A protein surface that mixes hydrophobic side chains with acidic loops and exposed backbone poses a double problem: a binder has to cover the nonpolar parts without stranding the polar groups beside them. The target here, a nitrogen fixation protein from Pseudomonadota, presented such a surface to a nanobody. All structures and binding effects described here were computed, and none was measured.

Target sequence: MKIGVSSQNFRTITGHAGKARRFFVYAVEGDNNFAEIDRIDLPKTESMHEANPYAPHPLDALDVLITGGCGDGFVGKMARRGVQVVRTGMTDPLEAVAYFVRGEALPPPGAEADDHDHDHHHDEGGCGCSHRA

Starting nanobody: EVQLVESGGGLVQTGGSLRLSCTASGSISDFWFMGWYRQVPGTQYELVAGIYFVGLTLYEDSVKGRFTISRDNAKNTLYLQMNSLKPEDTGMYYCAGVDFQTQESSWGQGTQVTVSS

The predicted pose of the binder on its target:
Amino acid sequence: MKIGVSSQNFRTITGHAGKARRFFVYAVEGDNNFAEIDRIDLPKTESMHEANPYAPHPLDALDVLITGGCGDGFVGKMARRGVQVVRTGMTDPLEAVAYFVRGEALPPPGAEADDHDHDHHHDEGGCGCSHRA
Amino acid sequence: EVQLVESGGGLVQTGGSLRLSCTASGSISDFWFMGWYRQVPGTQYELVAGIYFVGLTLYEDSVKGRFTISRDNAKNTLYLQMNSLKPEDTGMYYCAGVDFQTQESSWGQGTQVTVSS
């Protein structure tokens, strides 16, 4: 099982997964063991938002993508590519992967962390991701 | 929200077998992880067996080779086949799942497993 983590700075979990270009890649080796096996650093034209939607993509190698945020459209797009998206308010990539590997729930993003509409009067508070999910 | 209902617990002799079932009120495809947990009174819950949405499984060391977790997505059901049961396996067994979107855990009410010597 391969787990990606969106991280534009290669230090913390970041949001805006559709526009993200940088990802940690972890492999689950069984029985709570995992290791970082790769990093994805996409060219500007190869973020999921900008890439050709009909072509293979480097993110297709993942089973799971952990992110600080994304839109529901991105979740659906990735699901059709065989990649399940998990949103979290956690900021430490190793901690988030450890939670996931142990079968423990990841803390979700906060309402402010979603950075959705002003004063949260819209119907879409918790499922919103980067930029108008 | 998905509700989970366990069945198949009971009294069995040492060396016997039981099959636990956990039926979901909705799609188990909404869970990235499902597991069987057990508790002996006065102890914490322990994960006995787990299954990820991709079908990868994990087991507590004490049950490896004796227990098998599986799922049937069409029936929205999680199973635990328990073979070569020991008195130490006695406890309340719970089915649980973690939702992809909410990260909330859903838990069943539990089913009692009692293994007599």

Residues are numbered sequentially along each chain, without an antibody numbering scheme. At the start, the nanobody's CDR1 loop laid Trp32 and Phe33 around target Gly103. In CDR2, Tyr52, Phe53, Val54 and Leu56 covered a patch that included target Met1, Val28, Asp63, Val64 and Val101. CDR3 reached target Gln84, Val86, Arg87, Ala105 and Leu106, while framework Lys64 formed a salt bridge with target Asp31. Both chains had a phenylalanine at position 100. Each variant was made from the best design so far, called the parent, and compared with it.

## Variant 1: a hydroxyl in CDR2

Tyr52Phe was predicted to boost binding and became the parent. Removing the hydroxyl cost a hydrogen bond to the backbone of target Val101, but the ring still lay against target Met1, Phe100 and Val101, and binder Trp32 gained contact with target Leu106. The adjusted packing may have outweighed the lost bond.

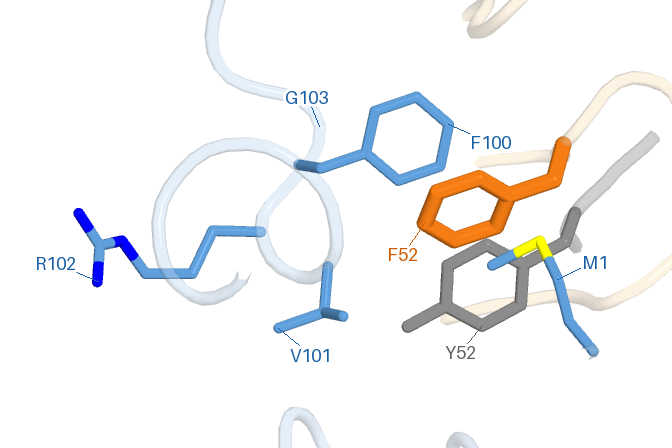
Tyr52Phe, with the old side chain in gray, the new one in orange, and target residues including Met1, Phe100 and Val101 in blue. In every panel, a dashed line is a polar contact in that particular model; only those that persist from model to model count as bonds in the text.

## Variant 2: positions 33 and 54

Phe33Leu + Val54Ile was predicted to diminish binding sharply. In the parent, Phe33 rested on target Gly103 and Val54 on target Met1 and Asp63; the variant had no reliable bound arrangement. Both replacements were hydrophobic, suggesting that shape mattered at one position or both.

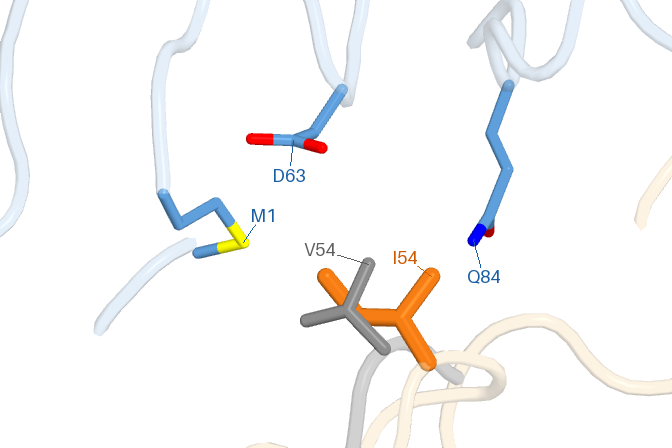
Val54Ile beside target Met1, Asp63 and Gln84.

## Variant 3: positions 102 and 105

Together, Thr102Tyr + Ser105Leu diminished predicted binding. The original residues had only grazed target Pro108 and Ala105, respectively, and their larger replacements found no lasting partner. Binder Trp32 also lost target Leu106, and binder Gln101 lost its hydrogen bond to target Arg87. The added bulk seemed to disturb other contacts while supplying none.

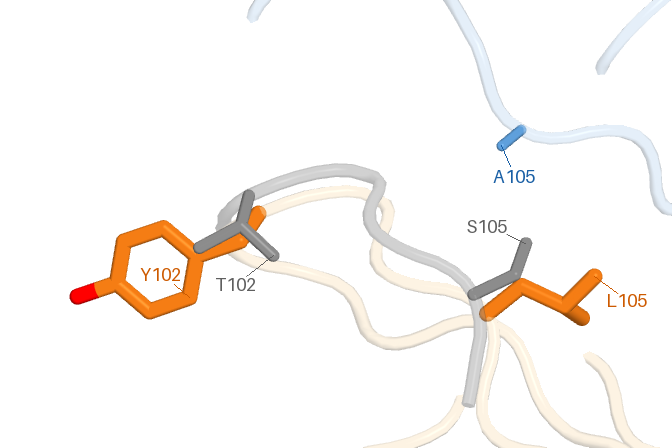
Thr102Tyr + Ser105Leu with target Ala105.

## Variant 4: a hydroxyl in CDR3

The binder mutation Phe100Tyr was predicted to diminish binding greatly. The phenyl ring had lain against target Gln84 and Val86, and with one added hydroxyl the nanobody could no longer be placed with confidence. A buried hydroxyl needs both room and a hydrogen-bond partner, and this strand may have failed to offer one or the other.

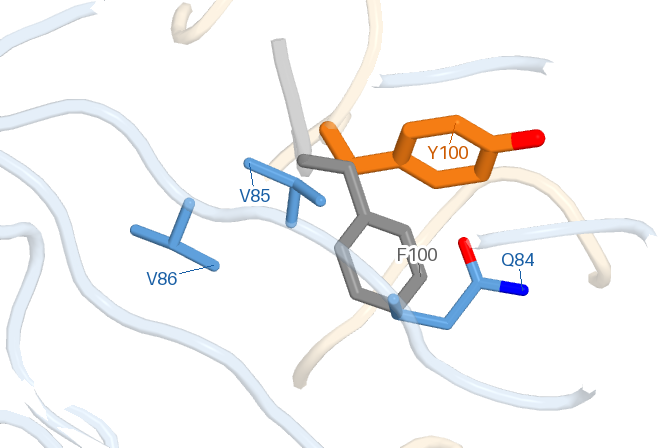
Binder Phe100Tyr, overlaid on the parent's pose, with target Gln84, Val85 and Val86.

## Variant 5: two serines in CDR3

Ser105Lys + Ser106Arg boosted predicted binding, and both mutations were carried forward. Direct contacts did little to explain this. Position 105 exchanged a glancing touch on target Ala105 for one on Gly103, position 106 remained unengaged, and binder Gln101 lost its hydrogen bond to target Arg87. Added positive charge may have complemented the acidic target, although neither mutation was tested alone.

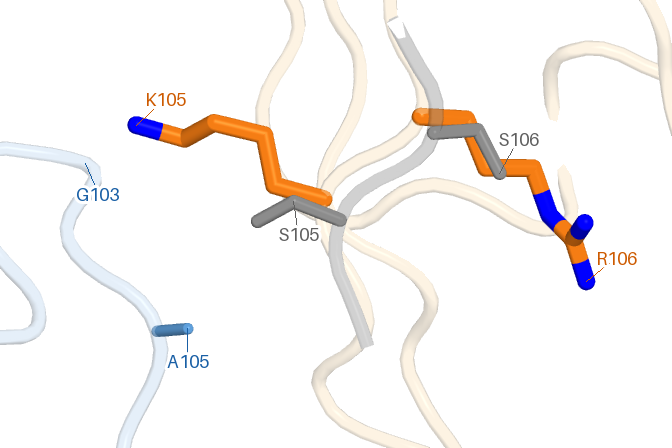
Ser105Lys + Ser106Arg near target Gly103 and Ala105.

## Variant 6: two phenylalanines

With Phe53Arg + Phe100Ile in the binder, predicted binding diminished steeply. The parent's Phe53 had covered target Asp63, Val64 and Gln84, and its Phe100 had met target Gln84 and Val86. Arginine could in principle pair with the aspartate, but no dependable complex emerged. Losing two broad rings probably removed too much packing surface, though their shares could not be separated.

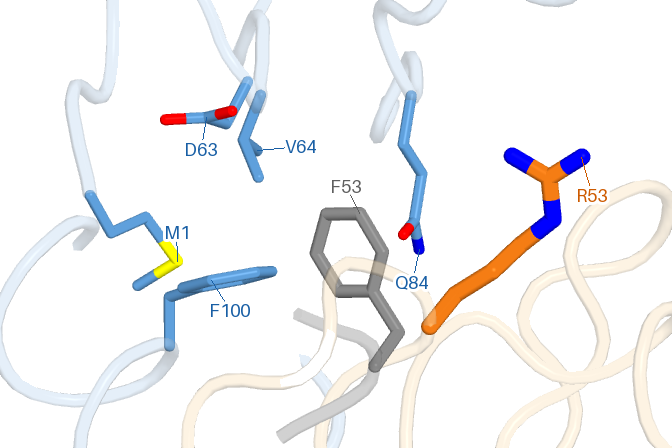
Phe53Arg among target Met1, Asp63, Val64, Gln84 and Phe100.

## Variant 7: two valines

Val54Leu + Val98Phe was predicted to diminish binding severely. Val54 had fitted against target Met1 and Asp63, and Val98 against target Ala105. Enlarging both left the binding mode unresolved, perhaps because at least one site had room only for a compact side chain.

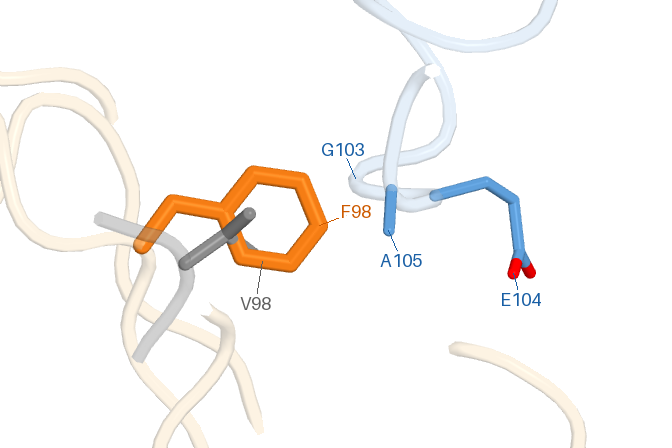
Val98Phe beside target Gly103, Glu104 and Ala105.

## Variant 8: positions 54 and 100

The binder pair Val54Trp + Phe100Tyr greatly diminished predicted binding. A bulky indole replaced the valine next to target Met1 and Asp63, the ring facing target Gln84 and Val86 again carried a hydroxyl, and no convincing pose remained. Since Phe100Tyr alone had been very damaging in an earlier parent, the result said little about tryptophan.

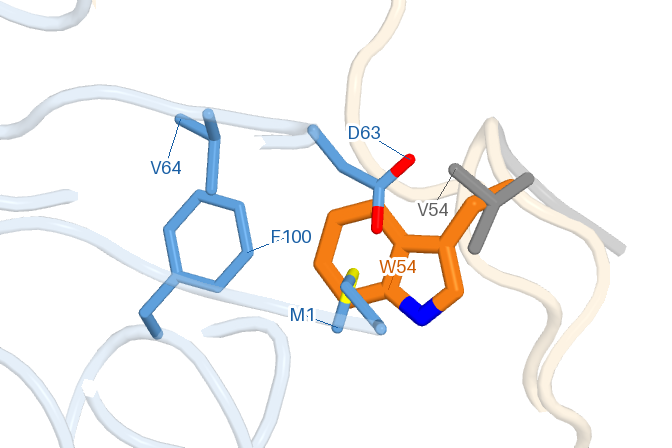
Val54Trp, overlaid on the parent's pose, with target Met1, Asp63, Val64 and Phe100.

## Variant 9: positions 53 and 98

Phe53Lys + Val98Ala was predicted to diminish binding by a wide margin. It put a flexible cation in place of the ring on target Asp63, Val64 and Gln84, and trimmed the side chain touching target Ala105. The complex became uncertain, plausibly through lost nonpolar contact at either site.

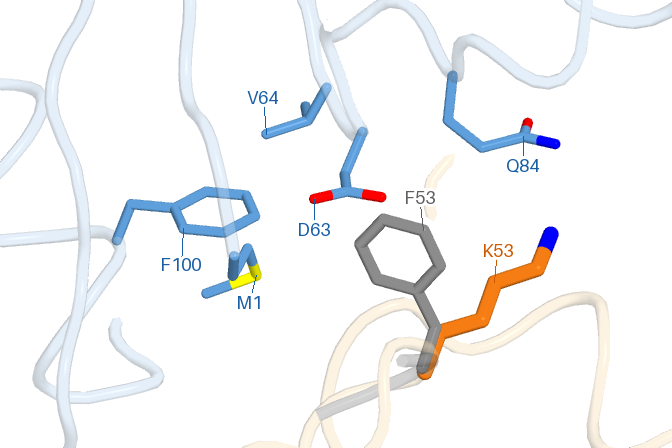
Phe53Lys, overlaid on the parent's pose, with target Met1, Asp63, Val64, Gln84 and Phe100.

## Variant 10: positions 33 and 58

Predicted binding diminished with Phe33Tyr + Leu58Phe. Tyr33 kept target Gly103 and added Arg102, while Phe58 lay on target Asp31 and Asn32, where leucine had only brushed Asn32 and Val101. Binder Gln103 and Lys105 gained hydrogen bonds to the target backbone at Arg87 and Gly103, respectively, but Gln103 lost target Leu106. These mostly added contacts did not explain the decline; one possible cost was stripping water from polar groups.

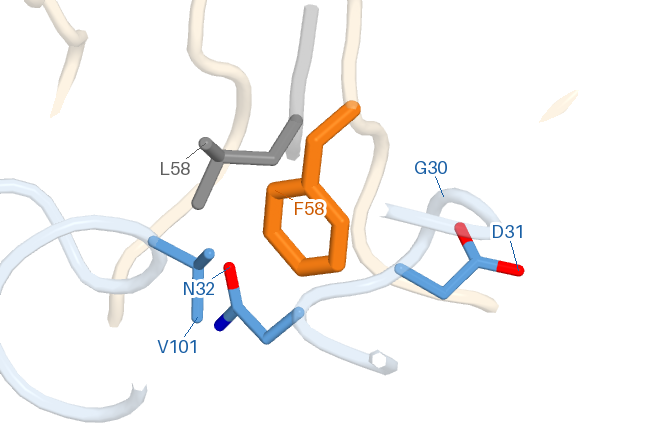
Leu58Phe near target Gly30, Asp31, Asn32 and Val101.

## Variant 11: a serine in CDR1

Ser29Ala left predicted binding essentially unchanged, and the parent was retained. Neither side chain made persistent contact with the target, so the serine hydroxyl apparently contributed little to recognition.

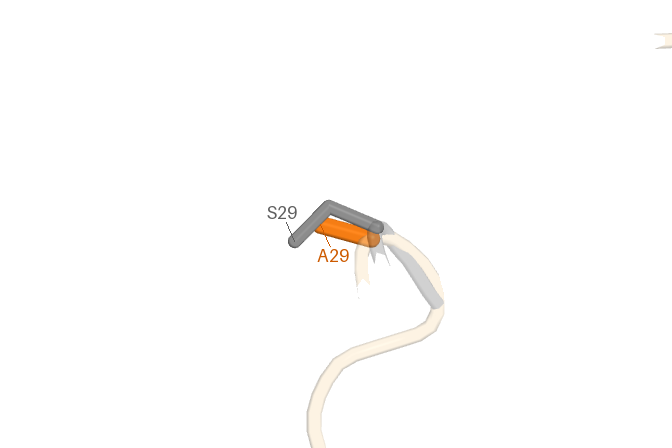
Ser29Ala, with no target residue near enough to be drawn.

## Variant 12: a ring in CDR1

On its own, Phe33Gly was predicted to diminish binding drastically. The ring had covered target Gly103, whose lack of a side chain allows close approach to the backbone. Without the ring, the nanobody found no well-defined position. Lost packing, a more flexible CDR1, or both could have been responsible.

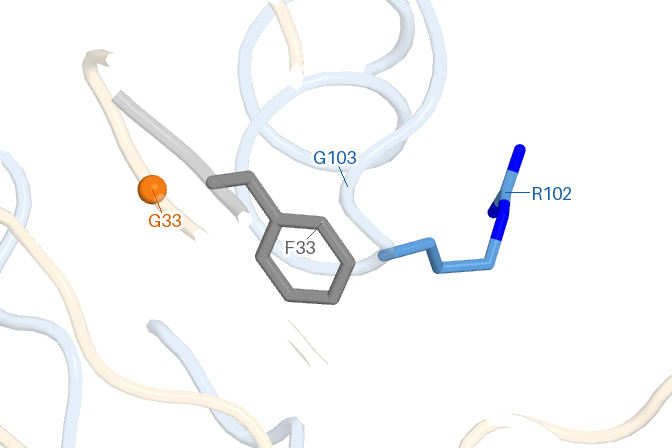
Phe33Gly opposite target Arg102 and Gly103.

## Variant 13: neighbors in CDR2

Phe53Arg + Val54Asn strongly diminished predicted binding. The original pair had covered target Met1, Asp63, Val64 and Gln84, and their polar replacements gave no trustworthy complex. Despite its aspartate, this patch appeared to prefer nonpolar cover, a reading consistent with the earlier variants that put a cation at position 53.

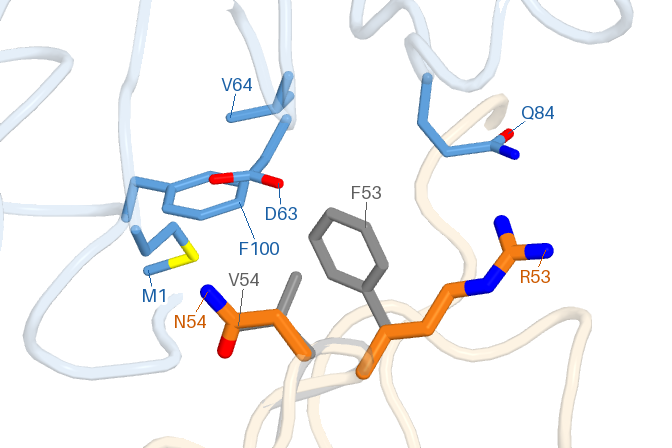
Phe53Arg + Val54Asn, overlaid on the parent's pose, with target Met1, Asp63, Val64, Gln84 and Phe100.

## Variant 14: positions 52 and 56

Phe52Tyr + Leu56Asn was predicted to diminish binding sharply. Phe52 had touched target Met1, Phe100 and Val101, and Leu56 target Val28; the variant could not be placed reliably. Tyrosine had supported a defined interface in the starting design, so suspicion fell on setting asparagine against a valine, although the reversion may have contributed.

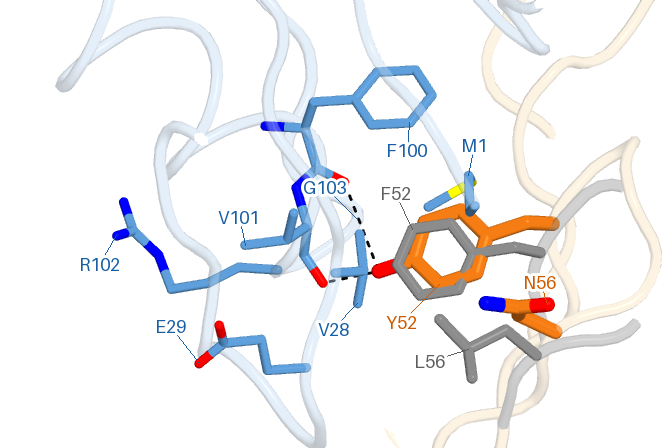
Phe52Tyr + Leu56Asn with target residues including Met1, Val28, Phe100 and Val101.

## Variant 15: positions 30 and 52

Asp30Gly + Phe52Gln was predicted to boost binding, and this variant became the parent. Gln52 gave up the ring's packing on target Met1, Phe100 and Val101 but hydrogen-bonded to the Val101 backbone, as tyrosine once had. Position 30 had no stable contact before or after.

The CDR1 contacts shifted as well. Binder Trp32 left target Gly103 and Glu104, gaining target Val86 and a hydrogen bond to the backbone of target Phe100, while binder Phe33 added target Arg102. In CDR3, Gln103 lost its bond to the backbone of target Leu106. A slimmer residue at 52, greater freedom at 30 or the removal of a negative charge could each have helped.

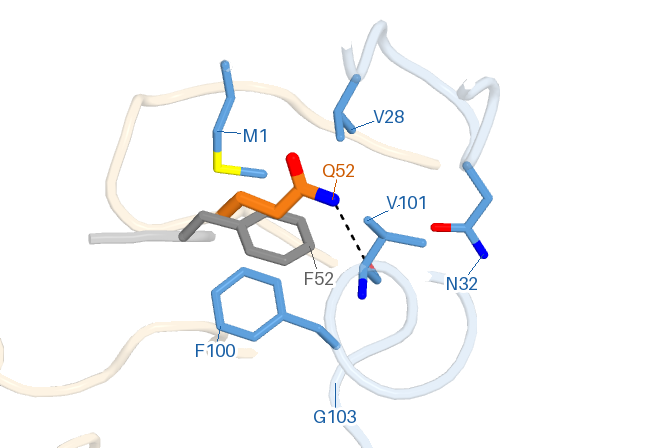
Phe52Gln among target residues including Met1, Val28, Phe100 and Val101.

## Variant 16: a leucine in CDR2

Leu56Phe diminished predicted binding. Leucine had rested on target Val28 and Glu29, whereas the ring met Val28 and Gly30. The backbone hydrogen bonds linking binder Thr57 and Tyr59 to target Asp31 both disappeared, suggesting that the larger side chain pushed the adjoining segment out of alignment.

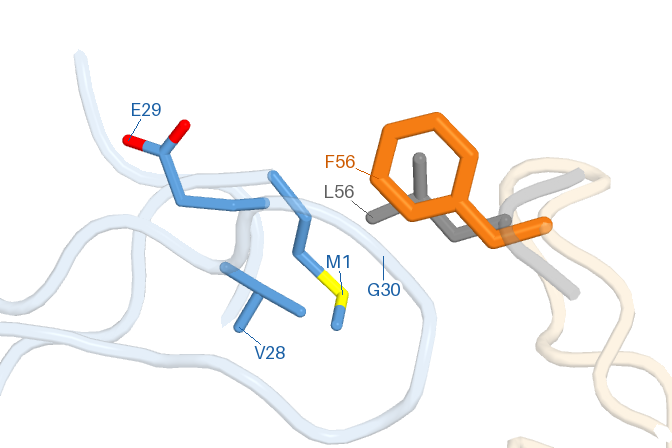
Leu56Phe beside target Met1, Val28, Glu29 and Gly30.

## Variant 17: positions 58 and 105

Leu58Ile + Lys105Asn was predicted to diminish binding greatly. In this parent, Leu58 lay against target Asp31, and Lys105 formed a salt bridge with target Glu104 and a hydrogen bond to the Gly103 backbone. The variant had no credible bound pose. Short, neutral asparagine could not reproduce the salt bridge, and isoleucine's branching may have crowded the backbone near target Asp31, but the effects were not separated.

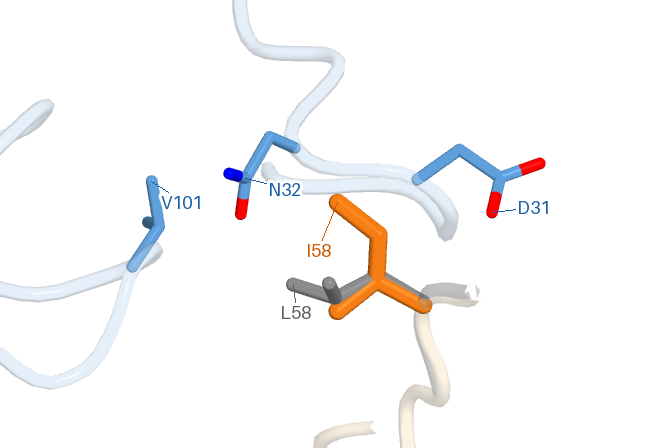
Leu58Ile, overlaid on the parent's pose, with target Asp31, Asn32 and Val101.

## The resulting design

Variant 15 was the best overall. It differed from the start by Asp30Gly + Tyr52Gln + Ser105Lys + Ser106Arg and was predicted to bind far better, with a confidently modelled interface.

Final nanobody: EVQLVESGGGLVQTGGSLRLSCTASGSISGFWFMGWYRQVPGTQYELVAGIQFVGLTLYEDSVKGRFTISRDNAKNTLYLQMNSLKPEDTGMYYCAGVDFQTQEKRWGQGTQVTVSS

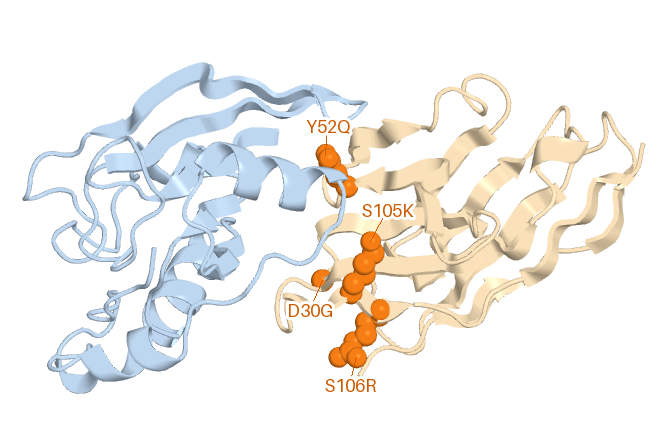
The whole final complex, with the target in pale blue, the binder in pale orange and side chains that differ from the start as orange spheres.

## What the predictions favored

The predictions favored an aromatic core on the binder: Trp32 against target Val86, Phe100 and Leu106; Phe33 over target Arg102 and Gly103; Phe53 on the patch around target Met1 and Val64; and the binder's Phe100 across target Val64, Gln84, Val86 and Phe100. Single mutations supported phenylalanine at 33 and 100. The evidence at 53 came only from paired mutations, and that for Trp32 only from its contacts. Beside these rings, the best design kept modest aliphatic side chains at 54, 56, 58 and 98.

Around the core, the favored polar groups mostly had specific partners. Binder Gln52 reached the backbone of target Val101, binder Thr57, Tyr59 and Lys64 held target Asp31, and binder Lys105 paired with target Glu104. Binder Gly30 and Arg106 accompanied predicted gains without steady contacts of their own.

The changes to avoid were a hydroxyl on the binder's Phe100, loss of the ring at 33 and a phenyl ring at 56. Combinations that put charge at 53, made 54 or 56 polar, or enlarged the valines also fared badly. Predicted binding improved when the core was preserved and the chemistry around it was adjusted, including a shift toward positive charge at the rim.